Editing a minibinder against a steroid delta-isomerase

The target was a steroid delta-isomerase from Rhodohalobacter.

Target sequence: MDYPVQQQFEAFNNRDIDAFMESYAPKITVENGSGEEMMSGSEEIRTFYSSVFKNSPNLHCEIVNRTSVGDWVFDEEKIQGLNAEGFPEEAHAVVAYLVDDGQITFVRMYT

Starting binder, 67 residues: DKELDERIFKRAQRFARRRGATVEAEEEDGQPVYYIRKRNKDGSISYYIIRFDVALLVPTLDRILRQ

Backbone model:
Amino acid sequence: MDYPVQQQFEAFNNRDIDAFMESYAPKITVENGSGEEMMSGSEEIRTFYSSVFKNSPNLHCEIVNRTSVGDWVFDEEKIQGLNAEGFPEEAHAVVAYLVDDGQITFVRMYT
Amino acid sequence: DKELDERIFKRAQRFARRRGATVEAEEEDGQPVYYIRKRNKDGSISYYIIRFDVALLVPTLDRILRQ
């Protein structure tokens, strides 16, 4: 189901890296919309989001739409308050999450 | 963790190469500084200097090198 997806969304909005990481499998893979690997392994996820949470005190994500099919969850997300070098303050994406055994094992981000 | 950082940096270099760009690392006052060279469609070259930790590198490259 979508429990780990909802959990990491709530953790994101609380900038709670430990709660956030509970949703991700150790062998998580993250790809962009072209299928190129962005991150591999939960340690890379932690490093990236730790930086974002630390630098972004006004970080906020809104789920505009959510669809679930089988083990997949698709969230249309609007993020504001992003404060990371090289990024605009706002982002808009569709994120596909694959859930297995209560953890996210694969992510693809469409921007 | 040096091994993690190197893995991320190598991924960033591969990511950039697939899009006709290069990424080089330098050090400024003990901090990493990344130089990105991008070849544009019109043949010109764009240069970016990015001062941040390596963890942000691939997602940033994905955004700025979008075709």

The site on the target combined a hydrophobic patch (M38, M39, F48 and F87), an acidic flank (E36, E37, E43 and E44) and the loop from A84 to P88. The binder's first helix faced the acidic flank with R7, R11, R18 and R19, its third strand met the loop, and its second helix covered the patch.

All structures and effects described here were computed for the binding interface, not measured. Each mutant was compared with the template, the best design up to that point.

The T60I/R63L mutant had a strongly negative predicted effect. In the template, binder T60 rested against target G86, while binder R63 hydrogen-bonded to the G86 backbone and lay against target P88. Leucine cannot make that bond, and isoleucine adds bulk beside the loop. No reliable pose emerged, and neither edit could be singled out.

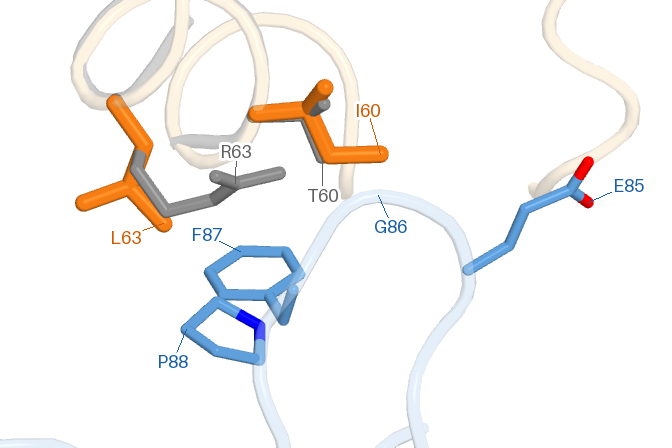
T60I/R63L overlaid on the template's pose near target G86, F87 and P88, with old side chains gray, new ones orange and target residues blue. Each close-up shows one of several predicted models, with close polar atoms joined by dashes; the text goes by what most predictions agree on, which may be fewer bonds.

For P59F, the predicted effect was also strongly negative. Binder P59, in the second helix, had touched target M38, F48 and F87. Phenylalanine suits such neighbors chemically, but the mutant had no dependable pose, so the large ring may not have fitted in this template.

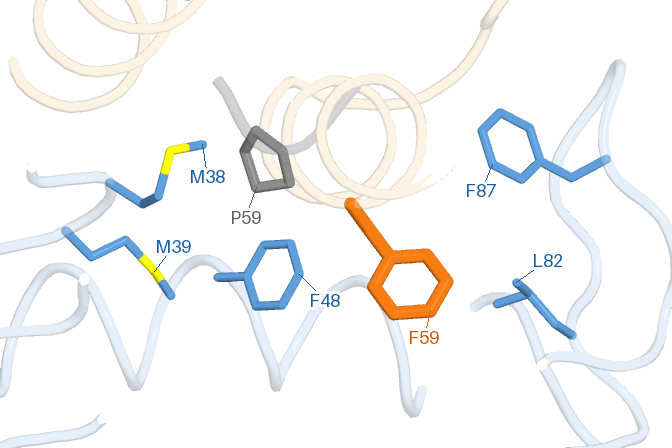
P59F beside target M38, M39, F48 and F87.

I50L had a positive predicted effect and became the template. Either side chain, on the binder's third strand, only grazed target E85, and binder L56 lost its contact with target A84. The contacts did not explain the gain.

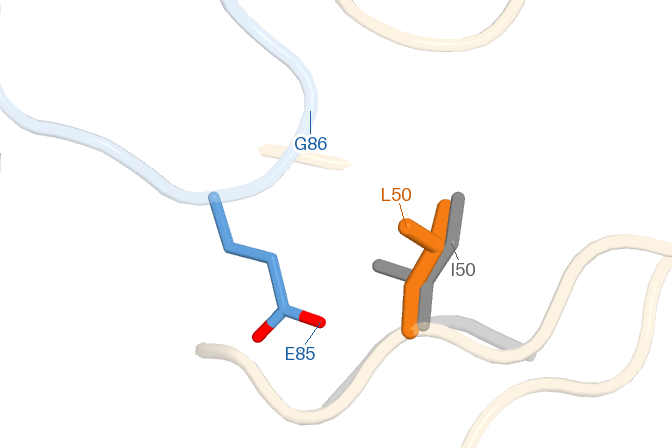
I50L near target E85 and G86.

The predicted effect of R11Q was strongly negative. Binder R11, in the first helix, had lain against target M38 and formed a salt bridge with E44. The mutant bound in a different modelled pose, with Q11 hydrogen-bonded to the backbone of target G33 and T111 and touching Y110. Glutamine is shorter and uncharged, which suggested that arginine's reach and charge helped fix the binder's orientation.

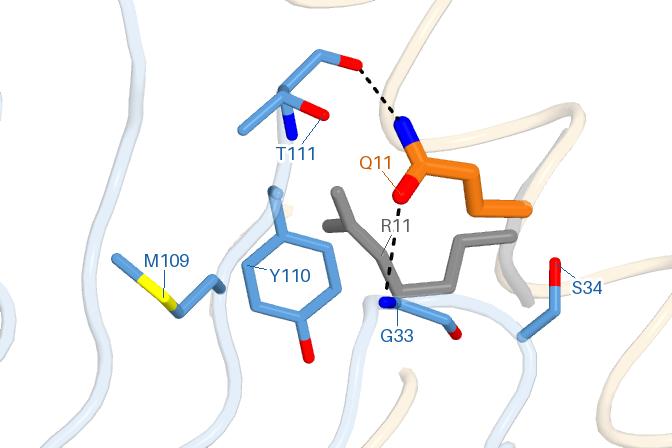
R11Q near target G33, Y110 and T111, with the old binder overlaid on the new pose.

R63F gave a strongly negative predicted effect, and the complex could not be modelled with confidence. A phenyl ring might cover target P88 as binder R63 had, but it cannot donate a hydrogen bond to the G86 backbone. The target loop appeared to need more than a hydrophobic partner here.

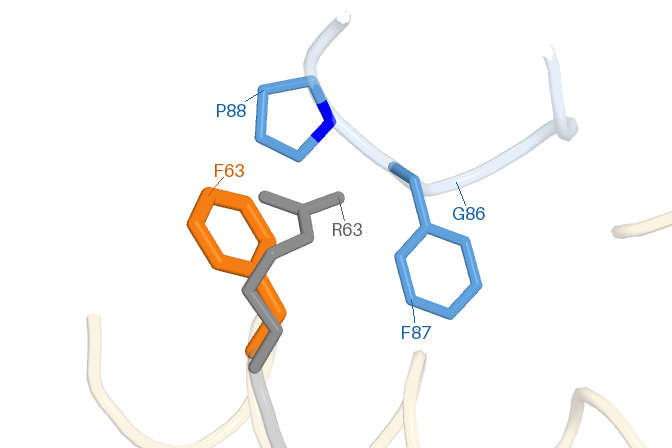
R63F overlaid on the template's pose beside target G86, F87 and P88.

With T60A, the predicted effect was positive, and the edit joined I50L in the template. Where threonine had met target G86, alanine touched F87, and binder R7 regained a salt bridge with target E43. Alanine is small and favors helices, so it plausibly let the second helix settle against the aromatic ring.

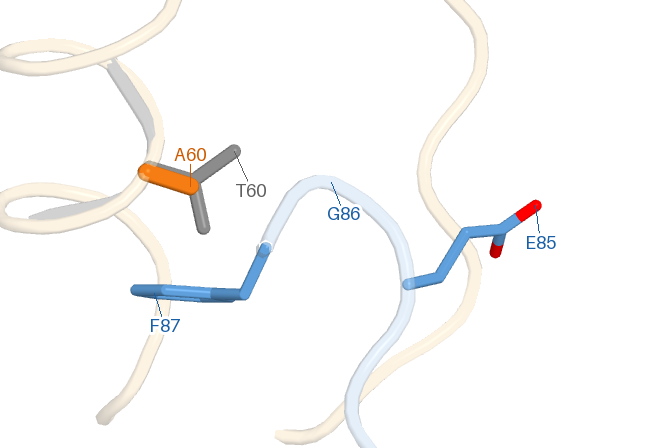
T60A beside target E85, G86 and F87.

The R19P/I49V mutant was strongly negative in its predicted effect and lacked a credible pose. Binder R19 had formed a salt bridge with target E36, whereas binder I49 had only brushed target E85. Proline removes the charge and can distort a helix, making R19P the likelier cause, although the edits were not separated.

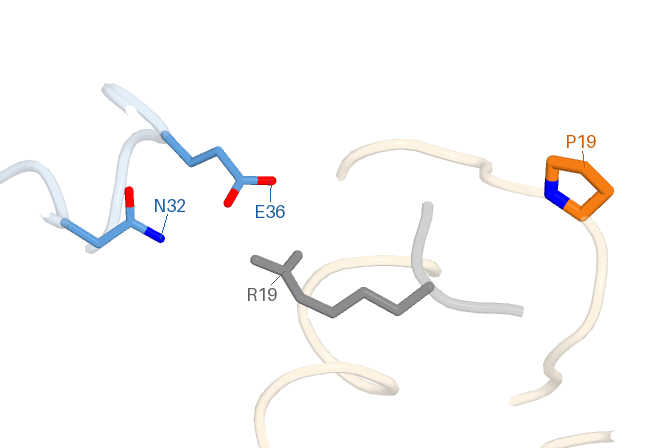
R19P overlaid on the template's pose near target N32 and E36.

P59F was tried again on the template carrying I50L and T60A, and its predicted effect remained strongly negative. The proline's contacts with target M38, F48 and F87 once more gave way to an uncertain pose. Those earlier edits were evidently not enough to accommodate the ring.

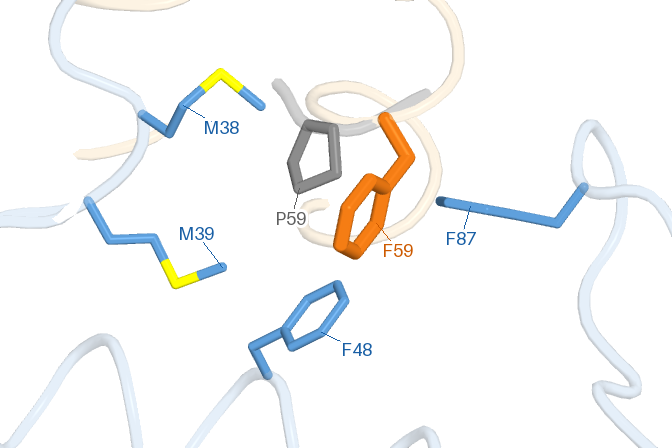
P59F overlaid on the template's pose among target M38, M39, F48 and F87.

A strongly negative predicted effect followed A55P/P59K. Binder A55 had sat against target T47 and F48, and binder P59 against the hydrophobic patch. The mutant, which had no convincing pose, moved a proline within the second helix and put a charge where nonpolar residues would face it. Either edit could have been responsible.

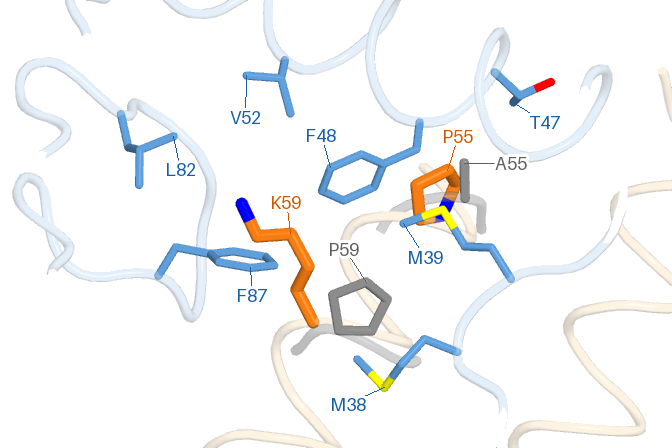
A55P/P59K overlaid on the template's pose near target M38, T47, F48 and F87.

Repeating R63F on the current template again had a strongly negative predicted effect, with no reliable pose. In this template, binder R63 touched target P88 without the hydrogen bond to G86. That bond was therefore unlikely to be the whole explanation, and arginine's flexibility or charge may also have mattered.

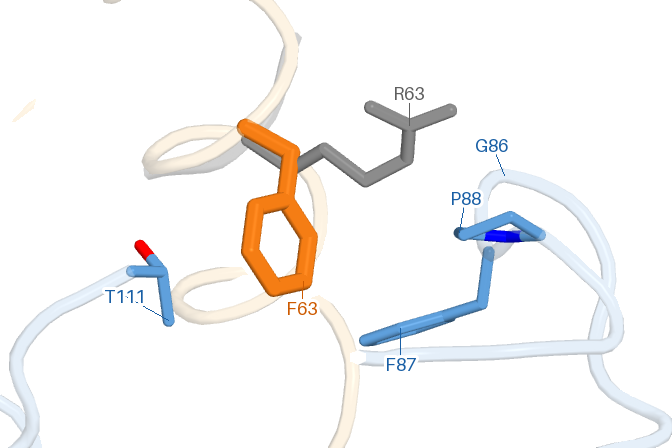
R63F overlaid on the template's pose near target G86, F87, P88 and T111.

For I8Y/R63M, the predicted effect was strongly negative, and the binder's placement became uncertain. Binder I8 had rested on target E44, where tyrosine would demand more room. Methionine kept some of R63's length and flexibility for reaching target P88, but not its charge. The result fitted a need for arginine without isolating it.

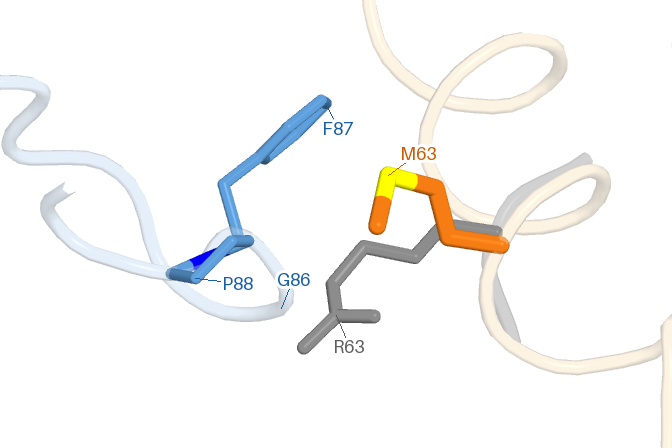
R63M overlaid on the template's pose beside target G86, F87 and P88.

F15Q/L56I had a negative predicted effect. In the first helix, binder F15 had covered target E36 and M38, whereas Q15 hydrogen-bonded to the E37 backbone. Binder I56 kept leucine's contacts with target F48 and F87. Elsewhere, binder D62 gained contact with target N32 and binder R63 with F87, but binder P59 left M38 and the R7 salt bridge with target E43 was lost. Poorer coverage of M38 may have outweighed the new contacts, though either edit could have contributed.

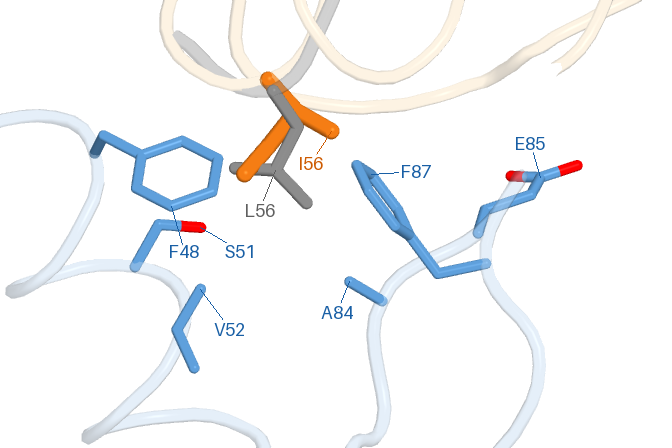
L56I near target F48, A84 and F87.

The predicted effect of D53P/P59F was positive, and both edits entered the template. Binder D53, in the loop before the second helix, had only skimmed target T47 and S51, and P53 merely skimmed S51. Binder F59 kept the contacts with target M38, F48 and F87 and also reached M39. Binder F52 shifted from target E85 to F87, binder R11 gained contact with target E37, and binder F15 left M38. Since P59F alone had been unfavorable on this same template, P53 may have shaped the loop so that the ring could fit. D53P was not tested alone.

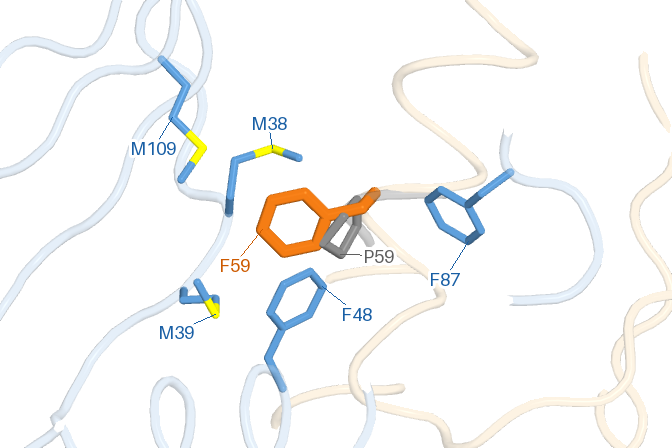
P59F among target M38, M39, F48, F87 and M109.

L50I/R63A produced a strongly negative predicted effect and no trustworthy pose. It reversed an earlier favorable edit at binder L50, which now lay against target E85. It also removed the side chain with which binder R63 reached the target's G86 backbone and P88. Both losses may have counted.

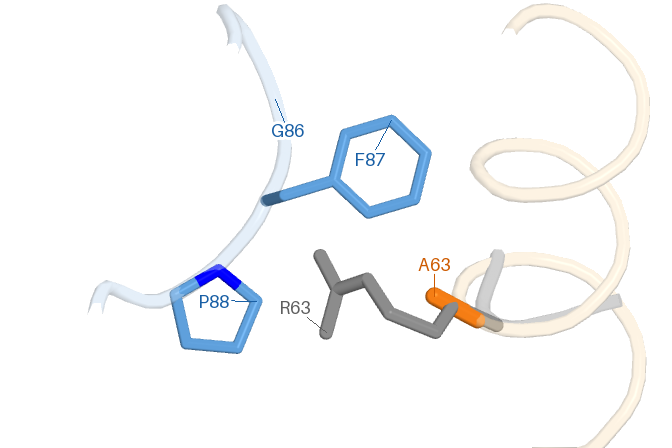
R63A overlaid on the template's pose beside target G86, F87 and P88.

With R51Y, the predicted effect was negative. This residue on the binder's third strand kept its backbone hydrogen bond to target E85, and tyrosine added packing against it. The contacts alone did not account for the decline, but losing a positive charge near an acidic residue might have.

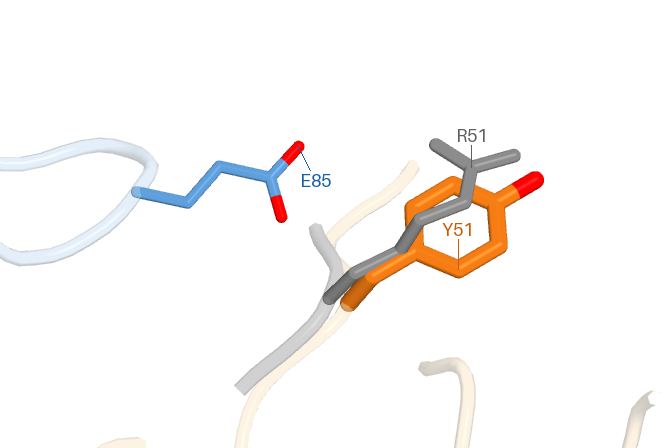
R51Y beside target E85.

F59A likewise had a negative predicted effect. Binder A59 still touched target F48 and F87 but no longer reached M38 or M39. Binder F15 returned to M38 and binder F52 to target E85, while binder A55 lost target F48 and binder R11 lost its packing on E37. With P53 present, the large ring therefore seemed to contribute by spanning the patch.

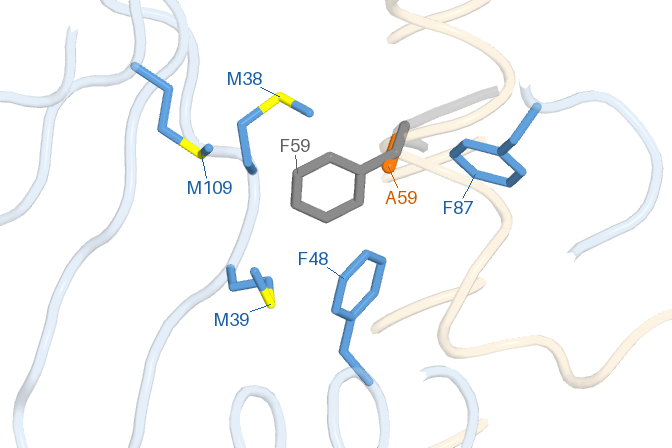
F59A among target M38, M39, F48, F87 and M109.

L4M was essentially neutral in its predicted effect and was not kept. Near the start of the binder's first helix, methionine preserved leucine's contacts with target E43 and E44 and added T47. An extra contact at this edge apparently offered little.

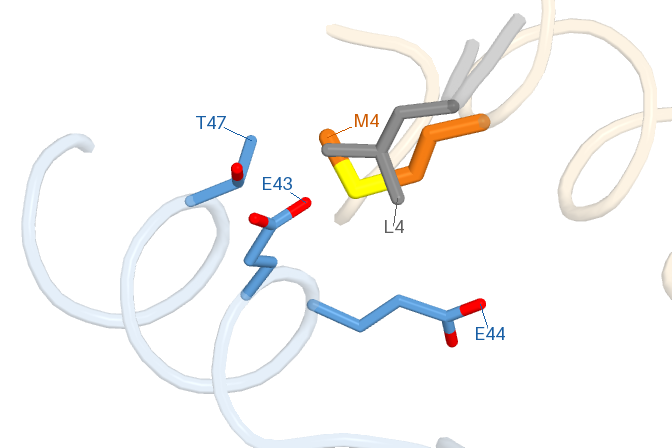
L4M beside target E43, E44 and T47.

The best design overall carried I50L, D53P, P59F and T60A. Its predicted interface was confident and far better than that of the starting binder.

Final sequence: DKELDERIFKRAQRFARRRGATVEAEEEDGQPVYYIRKRNKDGSISYYILRFPVALLVFALDRILRQ

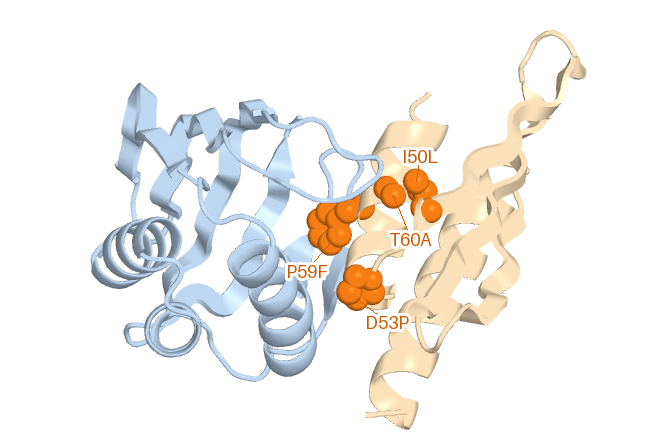
The final complex, with the target pale blue, the binder pale orange and side chains that differ from the start as orange spheres.

Against this target, the predictions favored a nonpolar second helix over the hydrophobic patch. Binder A55, L56 and V58 surrounded F59, which spanned target M38, M39, F48 and F87, while a small alanine at binder position 60 met F87. Phenylalanine at 59 was favored only together with proline at 53, and leucine was preferred to isoleucine at 50.

Around the patch, the predictions favored long, positively charged side chains. The clearest cases were binder R11, paired with target E37 and E44, and binder R63, against the loop at target G86 and P88. Binder R51 was also preferred to tyrosine beside target E85. Binder R7, R18 and R19 formed further salt bridges with the acidic flank, although none was tested alone. The changes to avoid were removing the charge at binder position 11, placing a nonpolar residue at 63, and either adding the ring at 59 without the loop proline or trimming it to alanine once it fitted. New prolines within the helices and lysine facing the patch also looked unfavorable, but that evidence came only from paired edits.